Biochemist: An arginine on one of the target's helices sits in the middle of the site this nanobody covers. The target is an EscE/YscE/SsaE family type III secretion system needle protein co-chaperone from Candidatus Competibacteraceae.

The target sequence: MTSPQTAHCFPLEDELQADGQGVLRRLLLEDLSQQAAQIKRVLDGGVAPAEFERVYNLHNAINAAATVVEKVWQRFHPA

The starting nanobody: QVQLVESGGGLVQSGDSLRLSCTASGRTSSLIAIGWYRQAPGKRRELVADIFSGGLTIYADSVKGRFTISRDNTKDTVYLQMNSLKPEDTAVYYCNAADKSTRRFYWGKGTQVTVSS

Computed backbone of the complex, before any changes:
């Protein structure tokens, strides 16, 4: 079993640590916000029952990712 | 250039509510996020709540369940509804906006919120 570079290197985490002004934070959160809005529009337009849970979970996962971005950024740049 | 004007601050009692408003004016067409930060005496400025153009909202743990951020797109105005206020919420509250096209942040001058016990 090898340690893939992705498993030991989290380039986004390093970029968030370097992001002292919060520019990357807000750009990432805006991108995630737009993706969540697009998925919400798909949900509101109706999906087959077999697809609903998967699309709904994707929407929740995007929102959870946004929370993680914020928490990680705050950990590196405490008030 | 973008100007942010906060309003709605004041002196209230513990348990009271306040509604802060932030109105953006100027070249606002490319603003993507407007948020609230606060600075208590002797502390650094901290995020309170953020709202993004897609509707995503972010809250500090200390205000979750008590504060609600919302946006009125017809007036370029963002609101912070602050319920169940505590003395710990005493701070100067600042509005901040991000501009996608210039990659700049804009700060308001702040509004004082004081919560007495």
């Amino acid at each position: 079993m090898t340690s893939p570079q992705t498993a030991h290197c989290f380039p986004l985490e390093d970029e968030l640590q370097a992001d002292g002004q919060g520019v990357l934070r807000r750009l990432l959160l805006e991108d995630l916000s737009q993706q969540a809005a697009q998925i919400k529009r798909v949900l509101d337009g109706g999906v087959a029952p077999a697809e609903f849970e998967r699309v709904y979970n994707l929407h929740n996962a995007i929102n959870a990712a946004a929370t993680v971005v914020e928490k990680v950024w705050q950990r590196f740049h405490p008030a | 250039q973008v100007q942010l004007v906060e309003s709605g601050g004041g002196l209230v009692q513990s348990g009271d509510s306040l509604r802060l408003s932030c109105t953006a004016s100027g070249r606002t067409s490319s603003l993507i996020a407007i948020g609230w930060y606060r600075q208590a005496p002797g502390k650094r400025r901290e995020l309170v709540a953020d709202i993004f153009s897609g509707g995503l909202t972010i809250y500090a743990d200390s205000v979750k369940g008590r504060f609600t951020i919302s946006r009125d797109n017809t007036k370029d105005t963002v609101y912070l509804q602050m319920n169940s206020l505590k003395p710990e919420d005493t701070a100067v509250y600042y509005c901040n906006a991000a501009d996608k096209s210039t990659r700049r942040f804009y700060w308001g001058k702040g509004t004082q919120v004081t919560v007495s016990s």

Structural biologist: That arginine is R26, counting sequentially along each chain without antibody numbering. Every structure and change in binding here is computed, not measured.

Biochemist: Take the nanobody mutations N96→Y/F105→Y, in CDR3. N96 hydrogen-bonds to the target's R26, and F105 rests against its Q21 and V23. Is this design predicted to bind more strongly or more weakly than the start?

Structural biologist: Far more weakly, so the start remains our reference, the best design so far. No reliable binding pose emerges. Tyrosine may crowd R26, but this pair alone cannot show which mutation is responsible.

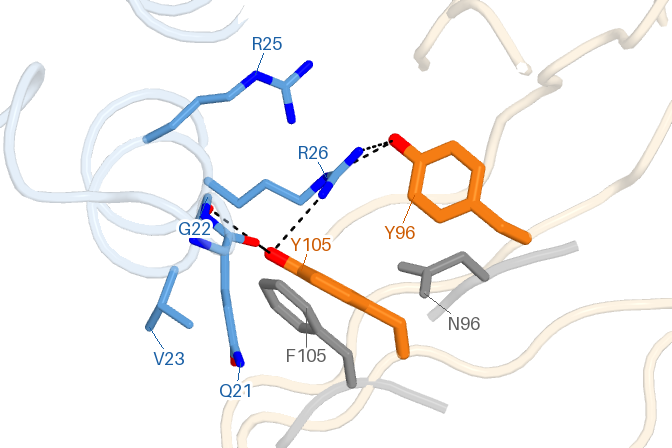
N96→Y/F105→Y, with old side chains in gray, new ones in orange, and target residues including Q21, V23 and R26 in blue. Throughout, dashed lines are the polar contacts of just the one model drawn; a bond that most other predictions lack is treated as absent in the text.

Biochemist: In CDR2, I58 lies against the target's E70. Should I expect I58→N to leave binding intact, or change it?

Structural biologist: Expect a large change for the worse. The new contacts are uncertain, but I suspect isoleucine supplies nonpolar packing that the polar asparagine cannot replace.

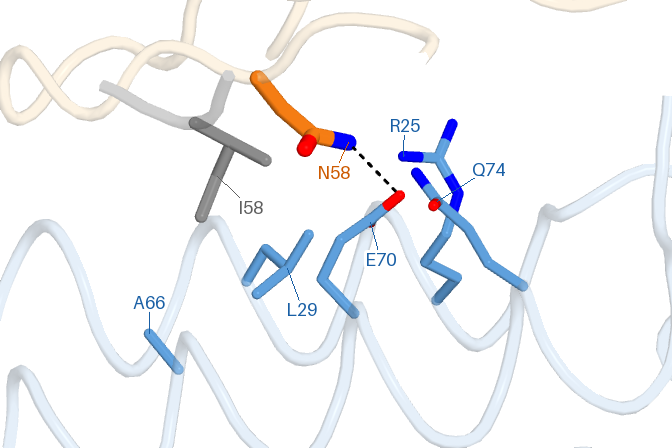
I58→N, with target residues R25, L29, A66, E70 and Q74.

Biochemist: The binder's S53 hydrogen-bonds to the target's E30 and Q34, and also has a backbone hydrogen bond with E30. How does S53→H fare against the reference?

Structural biologist: About equally in the prediction, so it is not kept. Histidine retains the bond to Q34 and the backbone bond, but loses the side-chain bond to E30. The binder's G54 gains a backbone bond to E30, which may compensate.

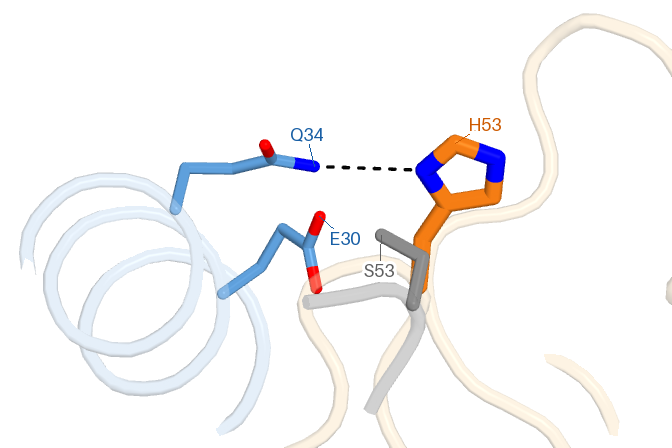
S53→H beside the target's E30 and Q34.

Biochemist: Next door, F52 lies across the target's R26, L29 and E30. Does F52→V improve recognition?

Structural biologist: No, predicted recognition worsens, and the nanobody cannot be placed with confidence. Valine is still hydrophobic, but probably too small to cover the stretch of helix that the ring does.

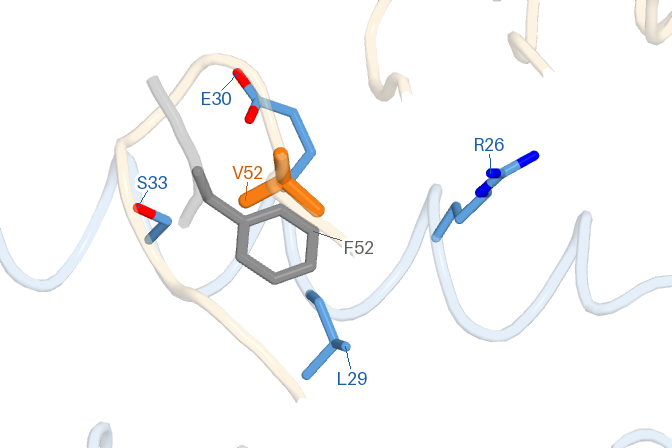
F52→V, with target residues R26, L29, E30 and S33.

Biochemist: R103 in CDR3 touches the target's L27. Is R103→V expected to enhance affinity or reduce it?

Structural biologist: It is expected to do neither, and the reference keeps R103. Valine touches the target's V23 instead. Exchanging one nonpolar neighbour for another seems an even trade, suggesting that the charge matters little here.

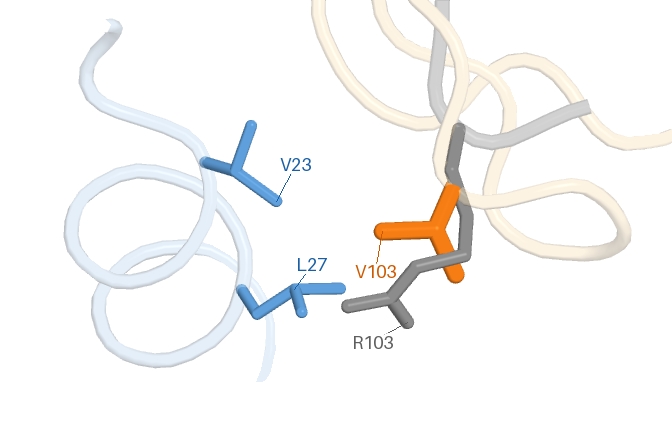
R103→V near the target's V23 and L27.

Biochemist: N96→L replaces the binder's amide that hydrogen-bonds to the target's R26. Summarise the consequence.

Structural biologist: Reduced binding is predicted, with no dependable pose. Leucine is close to asparagine in size, but its side chain cannot accept a hydrogen bond, so R26 likely loses a useful partner.

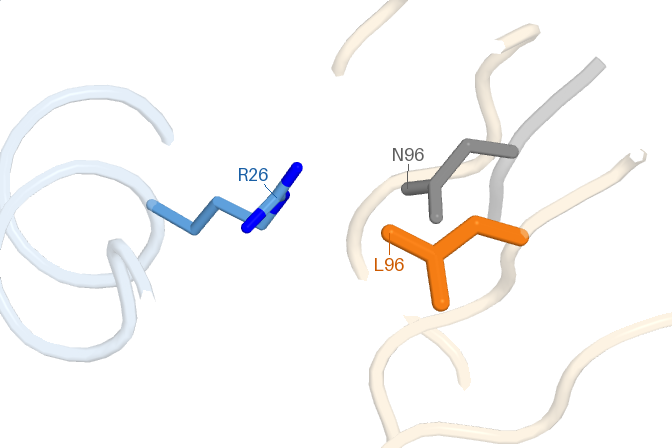
N96→L beside the target's R26.

Biochemist: F52→I replaces the ring that covers the target's R26, L29 and E30. Is that a stronger binder than the reference in the model, or a weaker one?

Structural biologist: It is modelled as weaker. Isoleucine reaches L29 and E30 but not R26, and the binder's S53 loses its hydrogen bonds to E30 and Q34. A new salt bridge from the binder's K100 to E30 apparently cannot make up for that. The ring may both cover R26 and help position its own loop.

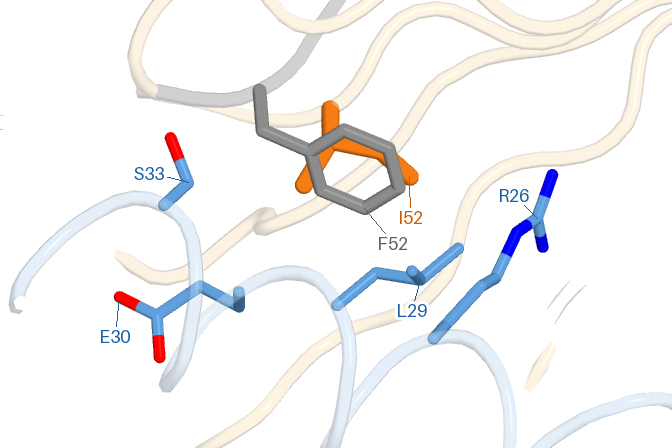
F52→I, with target residues R26, L29, E30 and S33.

Biochemist: N96→M/R103→K alters the binder's hydrogen-bond partner for R26 and its contact with the target's L27. Should I expect binding to stay intact?

Structural biologist: Expect it to worsen. The pose is too uncertain to read. I suspect methionine, a poor hydrogen-bond acceptor, since position 103 tolerates valine, but neither mutation is isolated here.

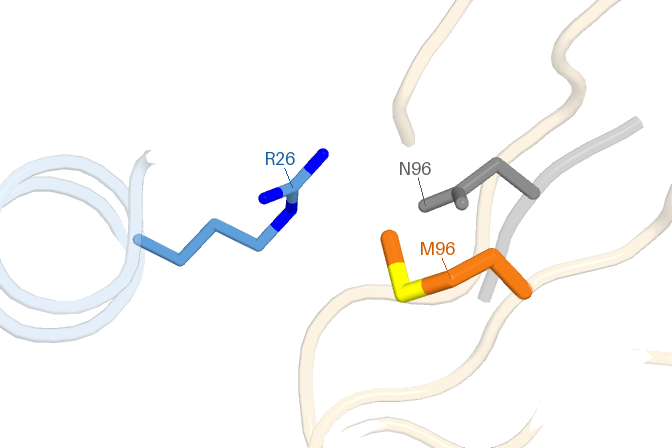
N96→M beside the target's R26.

Biochemist: I32 in CDR1 touches the target's E30, while F52 spans its R26, L29 and E30. Briefly, how does I32→V/F52→I fare?

Structural biologist: Far worse than the reference, by prediction, and without a trustworthy pose. The drop exceeds that for F52→I alone, so trimming both side chains around E30 may compound the loss of packing.

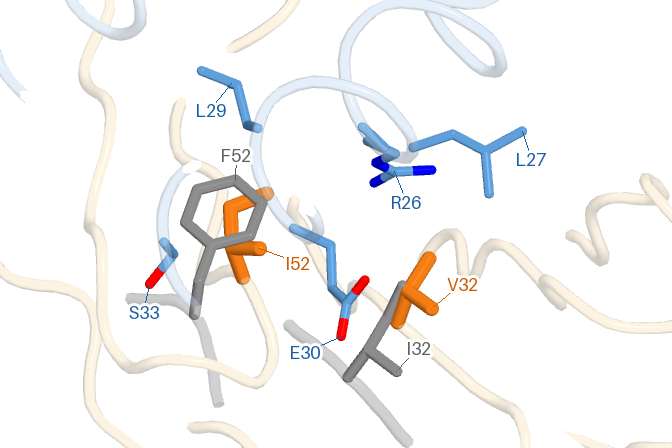
I32→V/F52→I, with target residues including R26, L27, L29 and E30.

Biochemist: D50 in CDR2 forms salt bridges with the target's R25 and R26. Does D50→Y confer better recognition?

Structural biologist: No, computed recognition worsens greatly, and no clear pose is found. Tyrosine removes the negative charge facing those arginines and adds bulk, and either change could be costly.

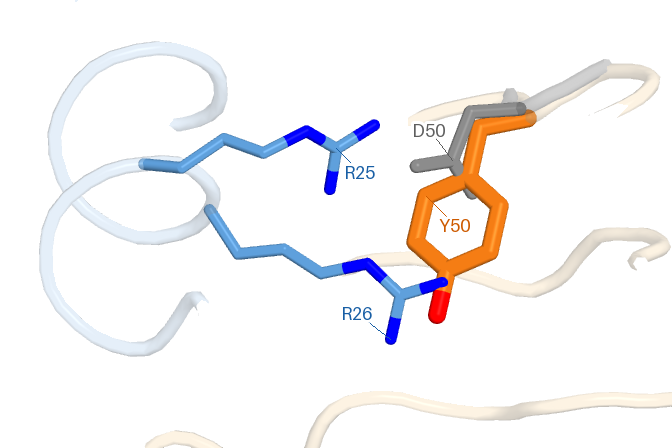
D50→Y laid onto the reference's pose, beside the target's R25 and R26.

Biochemist: F105→L replaces the CDR3 ring resting on the target's Q21 and V23. Is it expected to be affinity-enhancing or affinity-reducing?

Structural biologist: Expected to be enhancing, and this design becomes the reference. Leucine touches the same Q21 and V23, so the contacts alone do not explain the gain. A smaller, more flexible side chain may simply fit better.

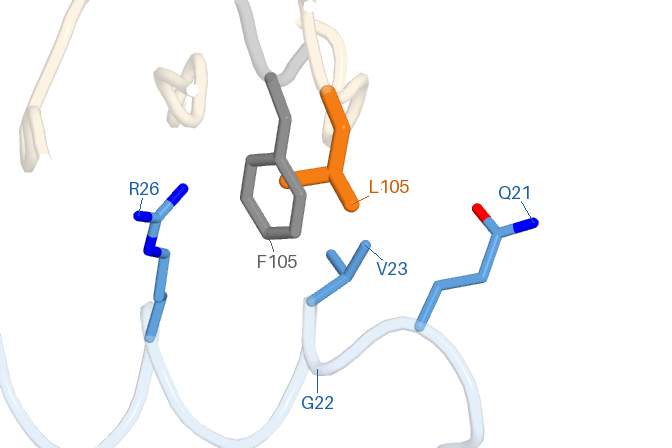
F105→L, with target residues Q21, G22, V23 and R26.

Biochemist: With L105 carried forward, consider F52→D/S53→A. F52 covers the target's R26, L29 and E30, and S53 bonds to its E30 and Q34. What is the consequence for binding?

Structural biologist: Sharply reduced binding is predicted, with contacts unresolved. Aspartate would put a negative charge near E30 in place of the ring, while alanine lacks serine's hydroxyl. Both could hurt, and their shares are unknown.

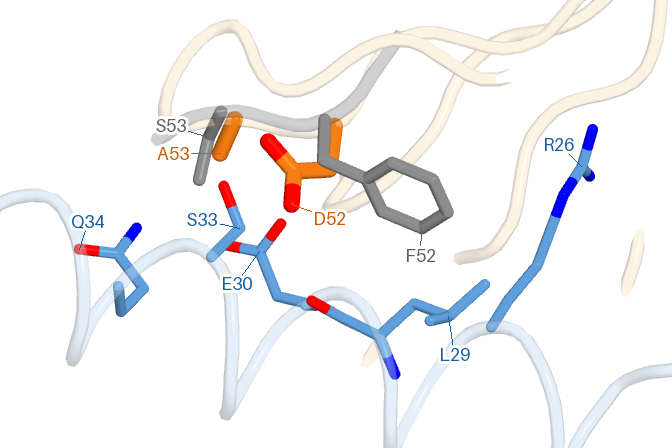
F52→D/S53→A laid onto the reference's pose, with target residues including R26, L29, E30 and Q34.

Biochemist: D50→S/I58→D changes the residue bridging to the target's R25 and R26, and the one against its E70. Stronger or weaker in the prediction?

Structural biologist: Predicted to be far weaker, with no settled pose. Serine cannot form salt bridges, and an aspartate at 58 may repel E70. The binder's net charge is unchanged, which suggests that the placement of the acid matters.

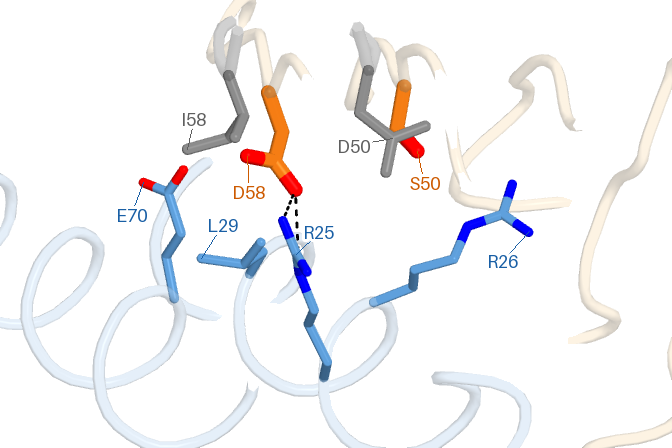
D50→S/I58→D, with target residues R25, R26, L29 and E70.

Biochemist: D50→T/L105→P replaces that same partner of R25 and R26, plus the leucine on the target's Q21 and V23. Should I expect binding to hold or change?

Structural biologist: Expect it to change, much for the worse. The model gives no reliable contacts. Threonine lacks the charge, and proline may distort the CDR3 backbone, so there is a plausible cause at each position.

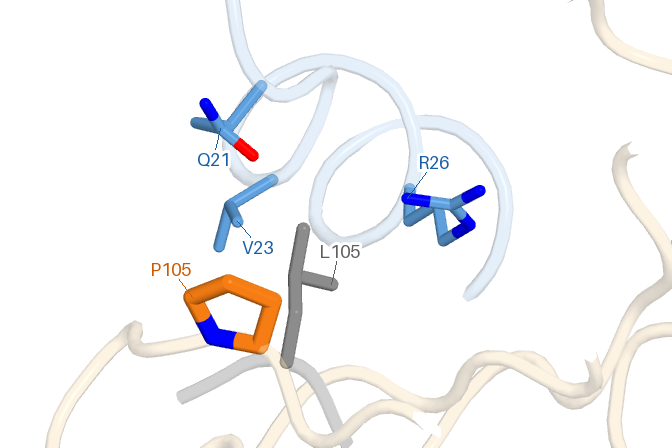
L105→P near the target's Q21, V23 and R26.

Biochemist: In the current reference, N96 holds the target's R26 through both side-chain and backbone hydrogen bonding. How does N96→Y fare alone?

Structural biologist: It is predicted to fare far worse, again without a credible pose. The loss is larger than with leucine, so the ring probably adds crowding to the loss of the amide. This could account for the N96→Y/F105→Y result, leaving tyrosine at 105 an open question.

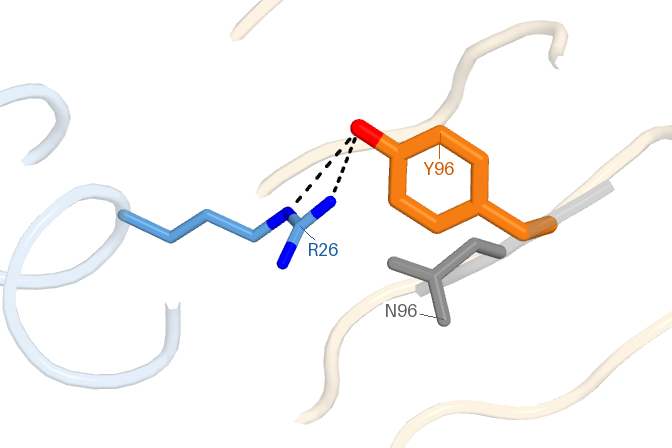
N96→Y beside the target's R26.

Biochemist: S53 still bonds to the target's E30 and Q34. Does S53→H improve recognition now that the binder carries L105?

Structural biologist: No, predicted recognition is essentially unaffected, and serine stays. Histidine keeps the backbone bond and leans against E30, but has no bond to Q34. The binder's G54 again gains a backbone bond to E30, and its I32 now touches R26. Backbone bonding may matter more here than the hydroxyl.

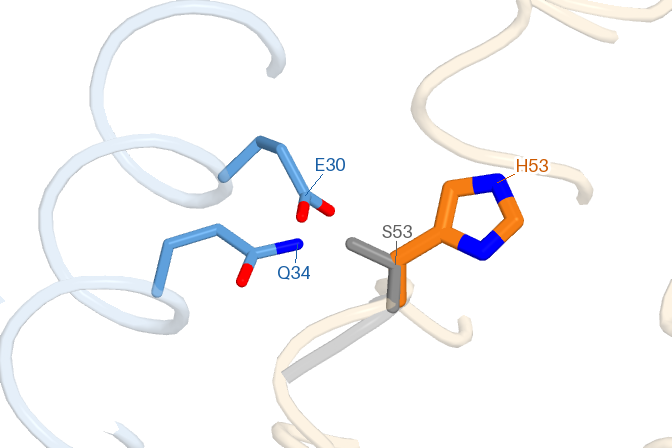
S53→H, with target residues E30 and Q34.

Biochemist: A98 in CDR3 sits against the target's R26. Is A98→L expected to raise affinity or lower it?

Structural biologist: It is expected to raise it, and L98 joins L105 in the reference. Leucine keeps the contact with R26 and extends to the target's V23 and L27. It likely buries hydrophobic surface that alanine's methyl group cannot reach.

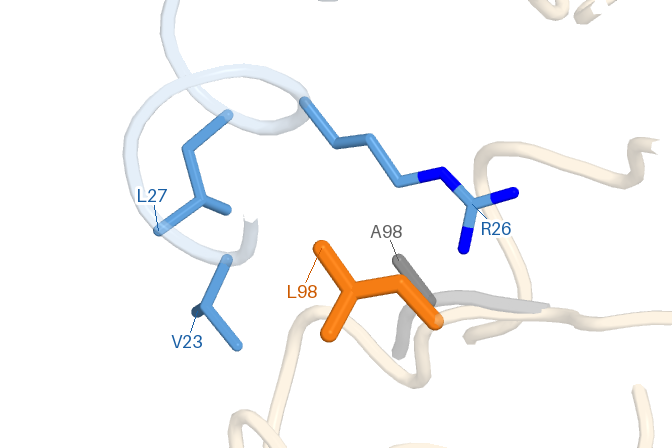
A98→L, with target residues V23, R26 and L27.

Biochemist: In that reference, I32 touches the target's L27 and E30, and L105 its Q21 and V23. Sum up the consequence of I32→V/L105→Q.

Structural biologist: Enhanced binding is predicted, and both mutations are kept. Q105 stays against V23 and adds hydrogen bonds to R26 and the backbone of Q21. V32 touches only E30, and the binder's L98 loses contact with V23. The new polar bonds plausibly outweigh the lost packing, but neither mutation can be credited alone.

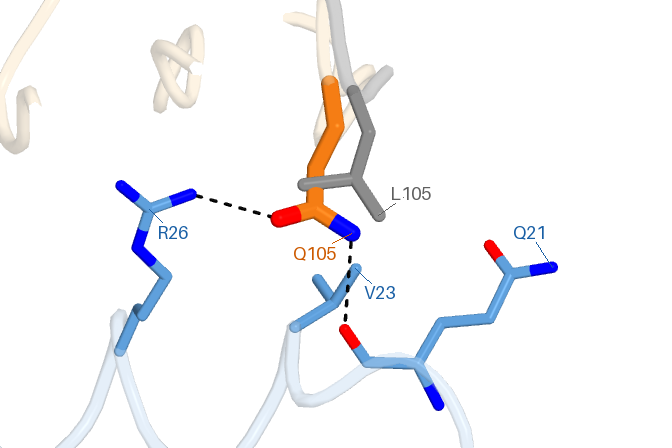
L105→Q near the target's Q21, V23 and R26.

Biochemist: Which design is best overall?

Structural biologist: That one, which carries I32→V/A98→L/F105→Q relative to the start. It is predicted to bind far better than the starting nanobody, with moderate confidence in the modelled interface.

Its sequence: QVQLVESGGGLVQSGDSLRLSCTASGRTSSLVAIGWYRQAPGKRRELVADIFSGGLTIYADSVKGRFTISRDNTKDTVYLQMNSLKPEDTAVYYCNALDKSTRRQYWGKGTQVTVSS

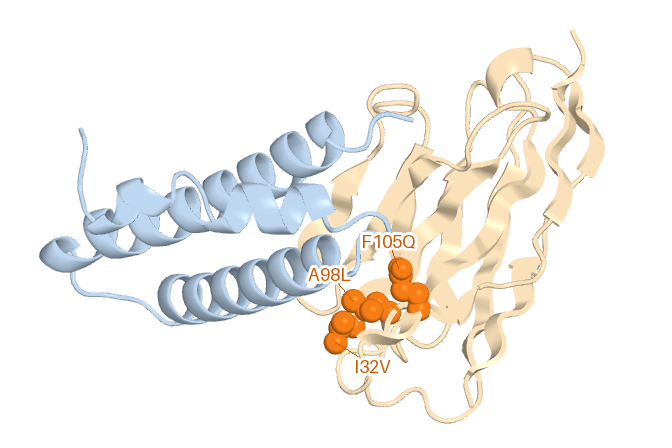
The whole final complex, with the target in pale blue, the binder in pale orange, and the side chains that differ from the start as orange spheres.

Biochemist: So what does this target want from a binder?

Structural biologist: The predictions favor surrounding its R26 with complementary groups: an aspartate at binder position 50 that also pairs with R25, an aromatic ring at 52 that extends over L29 and E30, and a compact hydrogen-bonding amide at 96. They favor keeping isoleucine at 58, against the target's E70. Binder residues 53 to 56 make backbone hydrogen bonds to E30 and S33, with serine or histidine tolerated at 53.

The room for predicted gains seems to lie around the target's Q21, V23 and L27. Leucine is favored over alanine at 98, and over phenylalanine at 105. Glutamine at 105, bonding to R26 and the Q21 backbone, does better still when paired with valine at 32, while 103 accepts arginine or valine. The predictions argue against removing the charge at 50, shrinking the ring at 52, making 58 polar or acidic, and putting a hydrophobic or bulky side chain at 96.